# Mutating a minibinder against a putative Morganellaceae transferase

The target is a putative transferase from Morganellaceae, possibly a single domain of it: MISVLRVTVDPGFRGQHVPALLINTLKQTARDEGLQGLVVPVRPSLKSQYPLQDFVEYCRWKNDKGEPFDPWLRTHYRLGTKIIKPALRSMDIYGSLKQWEEWTGLTFPQSGEYIIPGGLVPLVVDAEKQMAYYIEPHLWVYHRLD

The starting minibinder is: MPLPFEEKGNRIIAMLENKNGEFVVLILSEDRPLEVYRFSDFEEVLEFLKSLGIPSEEVREAYSEVKELLQ

Every structure and effect here is predicted, and none is measured.

## Val36 to Ile and Glu61 to Leu

Binder Val36 rests against target Glu33, and binder Glu61 forms a salt bridge with target Lys85. What if they become Ile and Leu?

The pair is expected to reduce affinity, and no reliable pose emerges. Leucine cannot keep the salt bridge, but either mutation could be responsible.

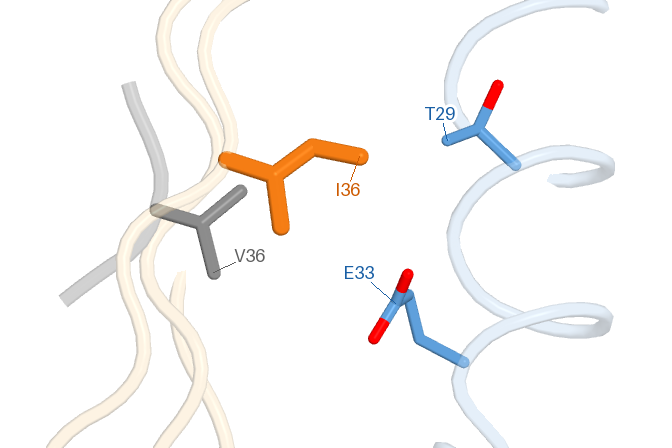
Val36 to Ile near target Thr29 and Glu33, with the old side chain gray, the new one orange and target residues blue. Each close-up shows one of several predicted models, with close polar atoms joined by dashes; only those that persist from model to model count as bonds in the text.

## Ile12 to Trp

How does tryptophan fare in place of binder Ile12, which grazes target Leu26 and Val40?

This candidate is a poorer predicted binder. Trp12 reaches target Val9, Val18 and Leu22, but the pose shifts and binder Met15 loses its backbone hydrogen bond to target Val39. The ring probably needs too much room.

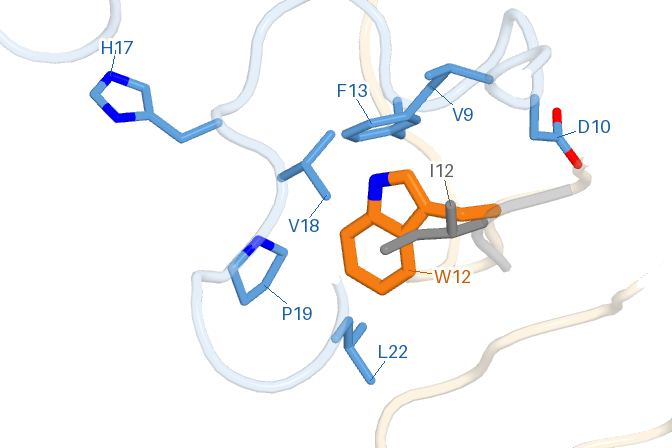
Ile12 to Trp near target Val9, Val18 and Leu22, with the old binder laid onto the new pose.

## Arg38 to Ala

What happens when alanine replaces binder Arg38, a salt-bridge partner of target Glu33?

Predicted affinity stays about level. Ala38 only brushes target Ser3, so the bridge seems dispensable. The starting design remains the reference, the best design so far.

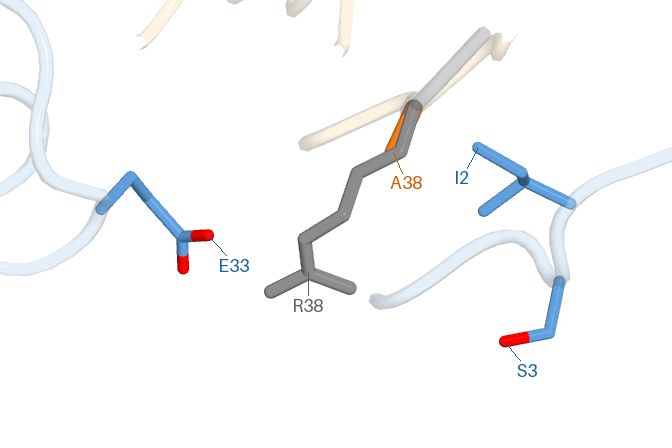
Arg38 to Ala, with target Ile2, Ser3 and Glu33.

## Val66 to Thr

Binder Val66, on the second helix, packs against target Val39, Ile84 and Tyr142. What does threonine do here?

It is predicted to diminish binding, leaving the pose uncertain. Threonine has valine's shape, but its hydroxyl probably suits this hydrophobic patch poorly.

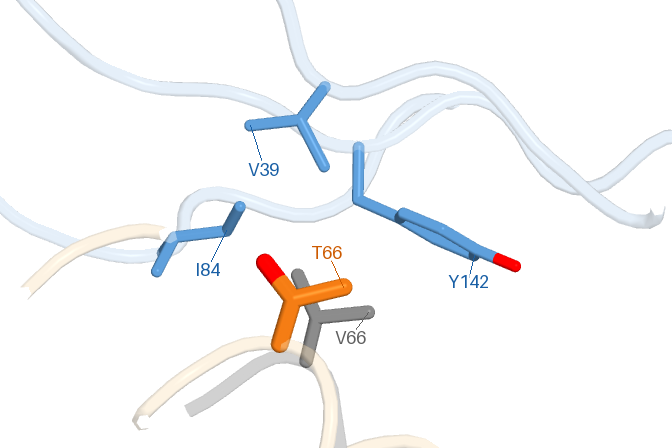
Val66 to Thr, with target Val39, Ile84 and Tyr142.

## Phe5 to Glu and Val24 to Phe

Binder Phe5 lies against target Ile93, Ile116, Gly118, Gly119 and Tyr134, while binder Val24 touches target Glu33 and Leu35. What follows from making them Glu and Phe?

Predicted affinity is lower, with no dependable pose. A charge among nonpolar groups may be costly, as may extra bulk at 24; the candidate cannot separate the two.

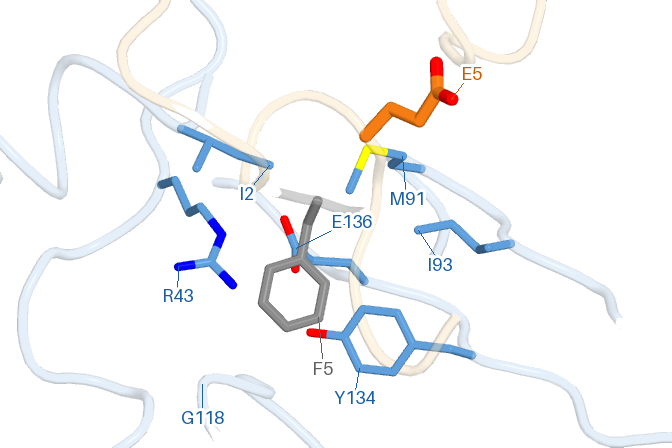
Phe5 to Glu near target Ile93, Gly118 and Tyr134, with the variant laid onto the earlier pose.

## Glu17 to Arg

Binder Glu17, on the first strand, hardly meets target Leu35. Does reversing its charge with arginine matter?

The mutation is expected to hurt, and the binder has no convincing placement. So faint an original contact does not explain this.

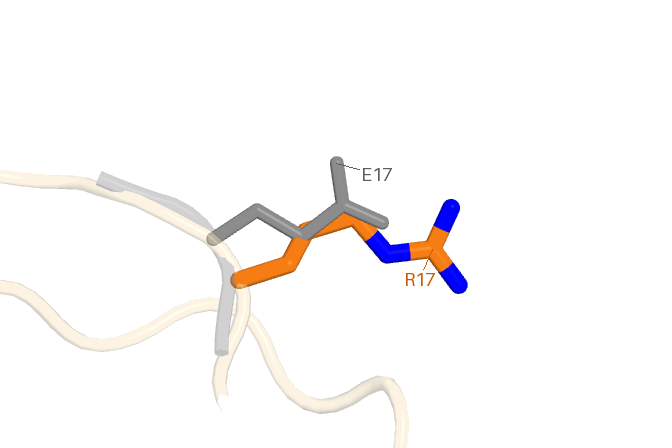
Glu17 to Arg, with no target residue close enough to draw.

## Glu17 to Leu

What about leucine at the same lightly touching position?

This too is a poorer predicted binder. Leu17 still only skims target Leu35, while binder Asn18 loses contact with target Gly34, and binder Ile54 and Glu58 with target Trp140. Glutamate may matter indirectly here.

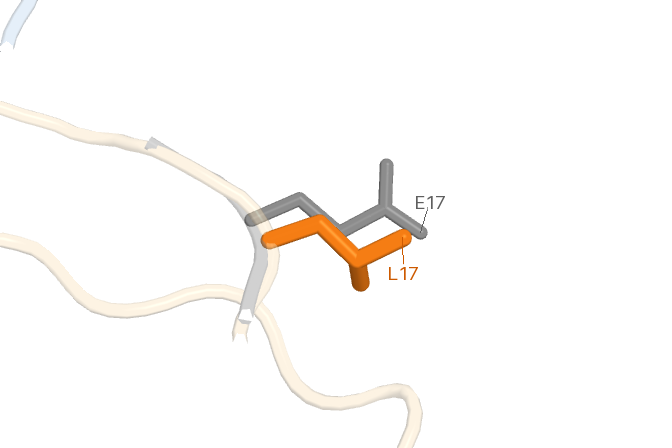
Glu17 to Leu, with no target residue near enough to show.

## Leu3 to Phe

Binder Leu3, in the opening loop, sits against target Trp103, Thr104 and Pro117. How does phenylalanine compare?

It is expected to reduce affinity, and no trustworthy pose is found. The rigid ring may fit less well than a branched chain.

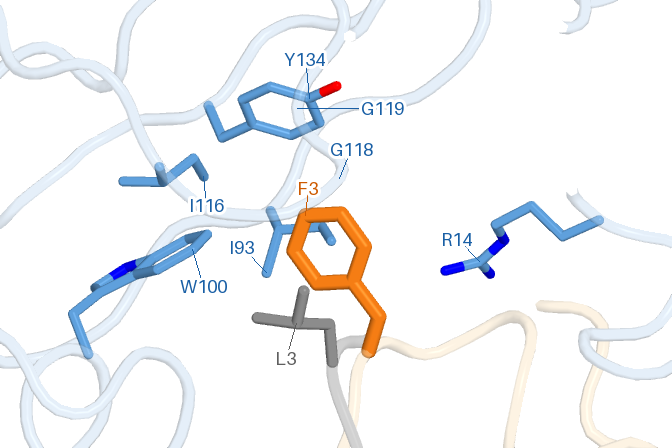
Leu3 to Phe, with target residues including Ile93, Trp100 and Ile116.

## Ile12 to Val

What if binder Ile12, at the edge of target Leu26 and Val40, shrinks to valine?

Predicted binding is essentially unchanged, and the mutation is not kept. Val12 packs against target Ile23 and Leu26, suggesting that a compact hydrophobic group suffices.

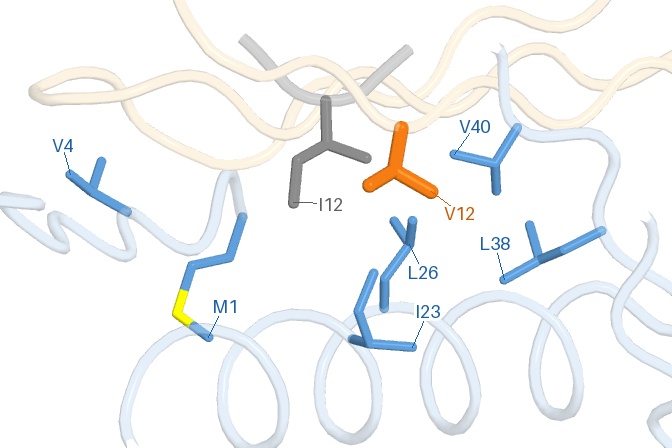
Ile12 to Val, with target residues including Ile23, Leu26 and Val40.

## Glu6 to Ser

Binder Glu6, a loop residue, makes only glancing contact with target Ile2. What does serine change?

The candidate is a poorer predicted binder, with an unresolved pose. The contacts offer no clear reason.

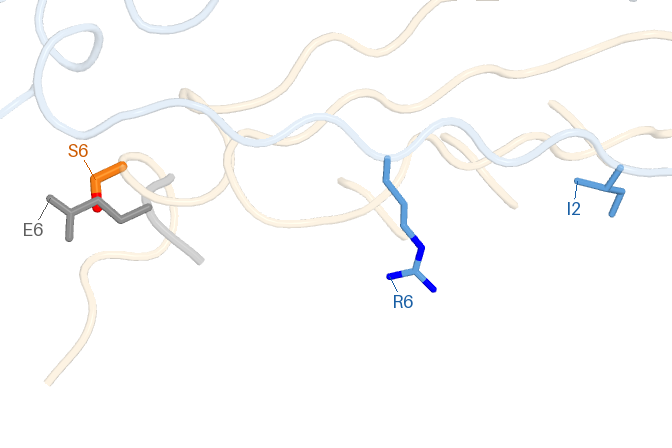
Glu6 to Ser, with target Ile2 and Arg6.

## Met15 to Phe and Leu70 to Glu

Binder Met15 shares a backbone hydrogen bond with target Val39, and binder Leu70 just reaches target Gln36 and Tyr142. How do Phe and Glu fare in their places?

Together they are predicted to boost binding, and this candidate becomes the reference. In a shifted pose, Phe15 keeps the backbone bond and packs against target Val39, Pro41 and Trp140, while Glu70 hydrogen-bonds to target Tyr142. Either the added nonpolar contact or the new bond could account for the gain.

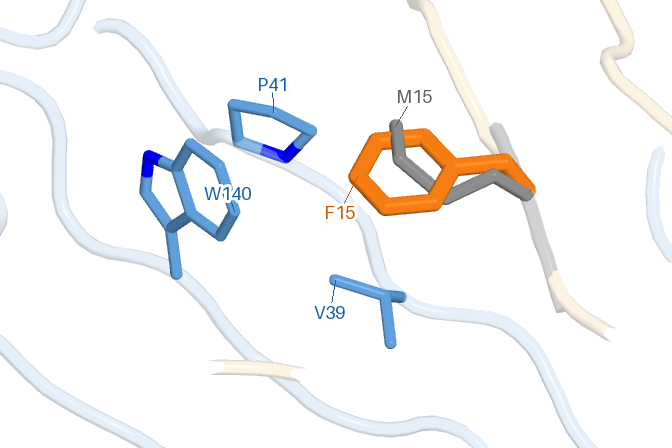
Met15 to Phe, with target Val39, Pro41 and Trp140.

## Phe15 to Arg

What if arginine replaces binder Phe15 against target Val39, Pro41 and Trp140?

Predicted affinity is lower. The pose moves, the backbone bond to Val39 disappears, and Arg15 lies against target Leu35 and Gly37 instead. The nonpolar patch probably disfavors a charge.

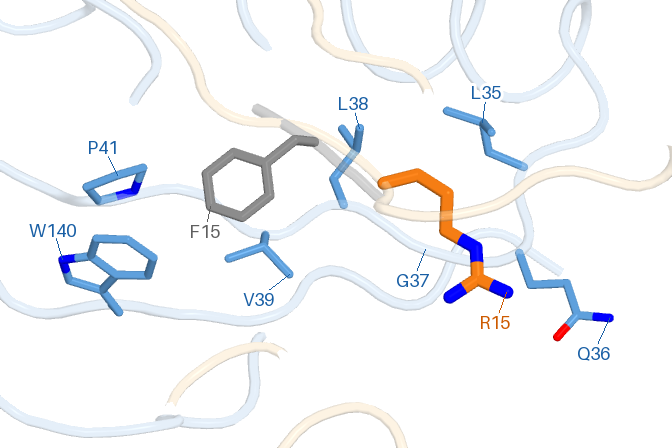
Phe15 to Arg, with target residues including Leu35, Gly37, Val39 and Trp140.

## Asn18 to Tyr

In the reference, binder Asn18 hydrogen-bonds to the backbone of target Glu33 and touches target Gly34 and Leu35. What does tyrosine bring?

It is expected to hurt. Tyr18 keeps only the Leu35 contact, and binder Val24 and Val36 lose touch with target Glu33. The ring seems unable to replace the hydrogen bond.

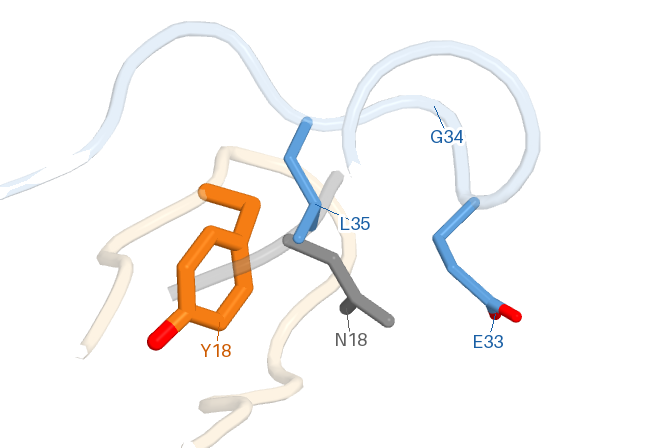
Asn18 to Tyr, with target Glu33, Gly34 and Leu35.

## Phe5 to Leu

Binder Phe5 now contacts target Ile93, Ile116 through Gly119, and Tyr134. How does leucine compare?

Predicted affinity hardly moves, and Phe5 stays. Leu5 retains only Ile116 and Tyr134, so a smaller hydrophobic side chain apparently serves.

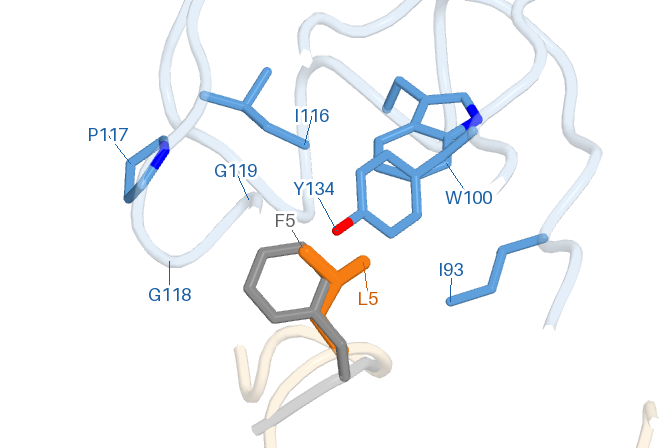
Phe5 to Leu, with target residues including Ile93, Ile116 and Tyr134.

## Pro55 to Asn

Binder Pro55, in the loop before the second helix, leans on target Arg89 and Ser90. What happens with asparagine?

The mutation is expected to enhance affinity and joins the reference. Asn55 forms a backbone hydrogen bond with target Ser90, and binder Glu58 gains bonds to the backbone of target Leu88 and Arg89. Proline lacks a backbone NH, so replacing it plausibly allows this pairing.

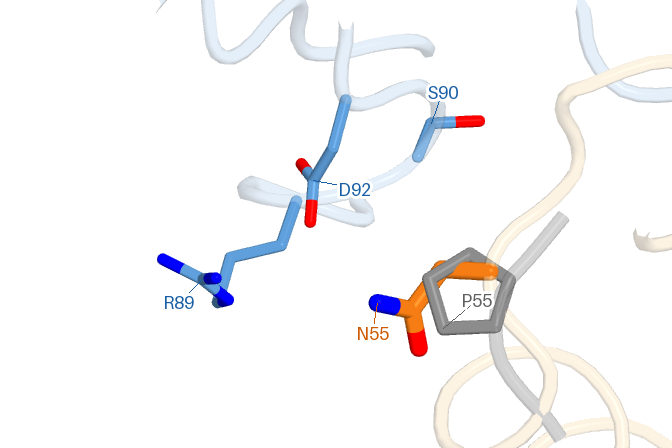
Pro55 to Asn, with target Arg89, Ser90 and Asp92.

## Asn18 to Lys

What if lysine takes over from binder Asn18, beside target Gly34 and Leu35 and bonded to the backbone of target Glu33?

Predicted binding is much the same, so Asn18 remains. Although the pose shifts, Lys18 keeps the Glu33 bond that tyrosine loses, suggesting that this bond matters.

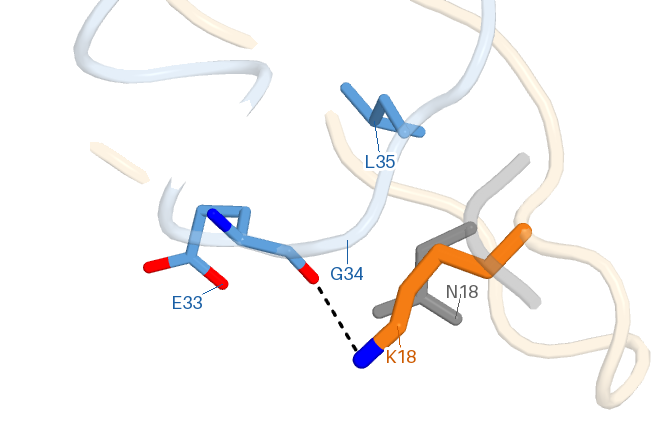
Asn18 to Lys, with target Glu33, Gly34 and Leu35.

## Leu34 to Asp and Glu44 to Trp

Binder Leu34 packs against target Leu26 and Thr29 and shares a backbone bond with target Val7, while binder Glu44 bonds to the backbone of target Met1. What do Asp and Trp do there?

They leave predicted affinity about even and are not kept. Asp34 forms a backbone bond with target Val9 and a salt bridge with target Arg14, whereas Trp44 finds no stable partner. Binder Val36 loses a backbone bond to target Leu5, so gains and losses may cancel.

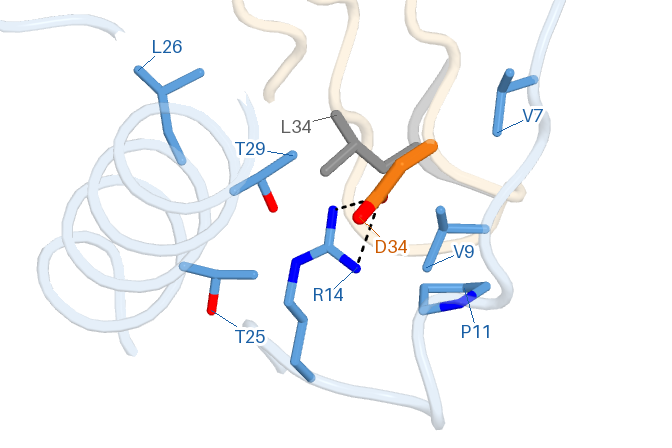
Leu34 to Asp, with target residues including Val7, Val9, Arg14 and Leu26.

## Leu16 to Asn

Binder Leu16, on the first strand, rests on target Gly37. How does asparagine fare?

This candidate is a better predicted binder and becomes the reference. Asn16 keeps the contact and adds a hydrogen bond to the Gly37 backbone, though binder Phe15 loses target Pro41. Glycine offers little to pack against, so its exposed backbone probably suits an amide better.

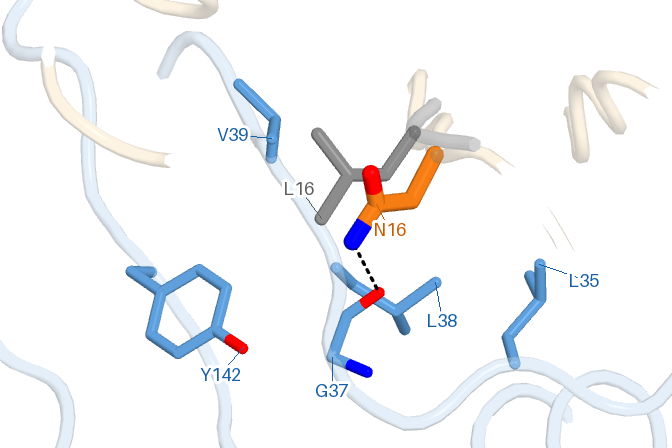
Leu16 to Asn, with target residues including Gly37, Leu38 and Val39.

## What the target favors

The best design carries Met15 to Phe, Leu16 to Asn, Pro55 to Asn and Leu70 to Glu. It is a far better predicted binder than the starting design, with a confidently modelled interface.

Its sequence is: MPLPFEEKGNRIIAFNENKNGEFVVLILSEDRPLEVYRFSDFEEVLEFLKSLGINSEEVREAYSEVKELEQ

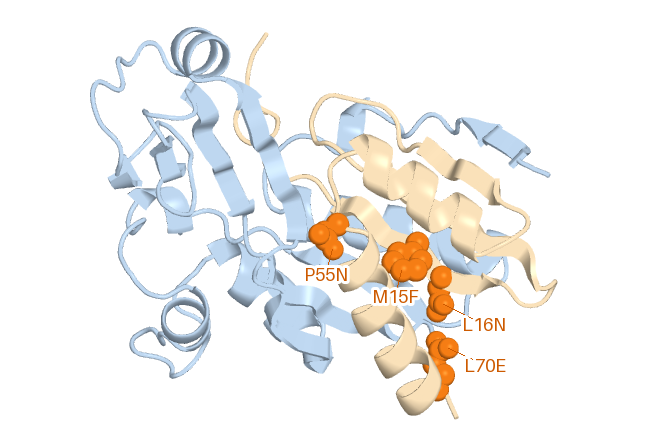
The final complex, with the target pale blue, the binder pale orange and side chains that differ from the start as orange spheres.

The predictions favor hydrophobic side chains of fitting size: binder Leu3 against target Trp103, Phe or Leu at 5 against target Ile116 and Tyr134, Ile or Val at 12 near target Leu26, and Val66 against target Val39, Ile84 and Tyr142. They also favor binder Phe15 against target Val39 and Trp140 together with Glu70 bonded to target Tyr142, though neither addition is tested alone.

Where the target exposes backbone, they favor hydrogen bonds: binder Asn16 to target Gly37, Asn or Lys at 18 to target Glu33, and the backbone at 15 and 55 to target Val39 and Ser90.

They argue against large rings at binder positions 3, 12 and 18, arginine at 15, proline at 55 and threonine at 66. Binder Glu6 and Glu17 seem worth keeping despite their faint contacts, while the Arg38 salt bridge appears optional.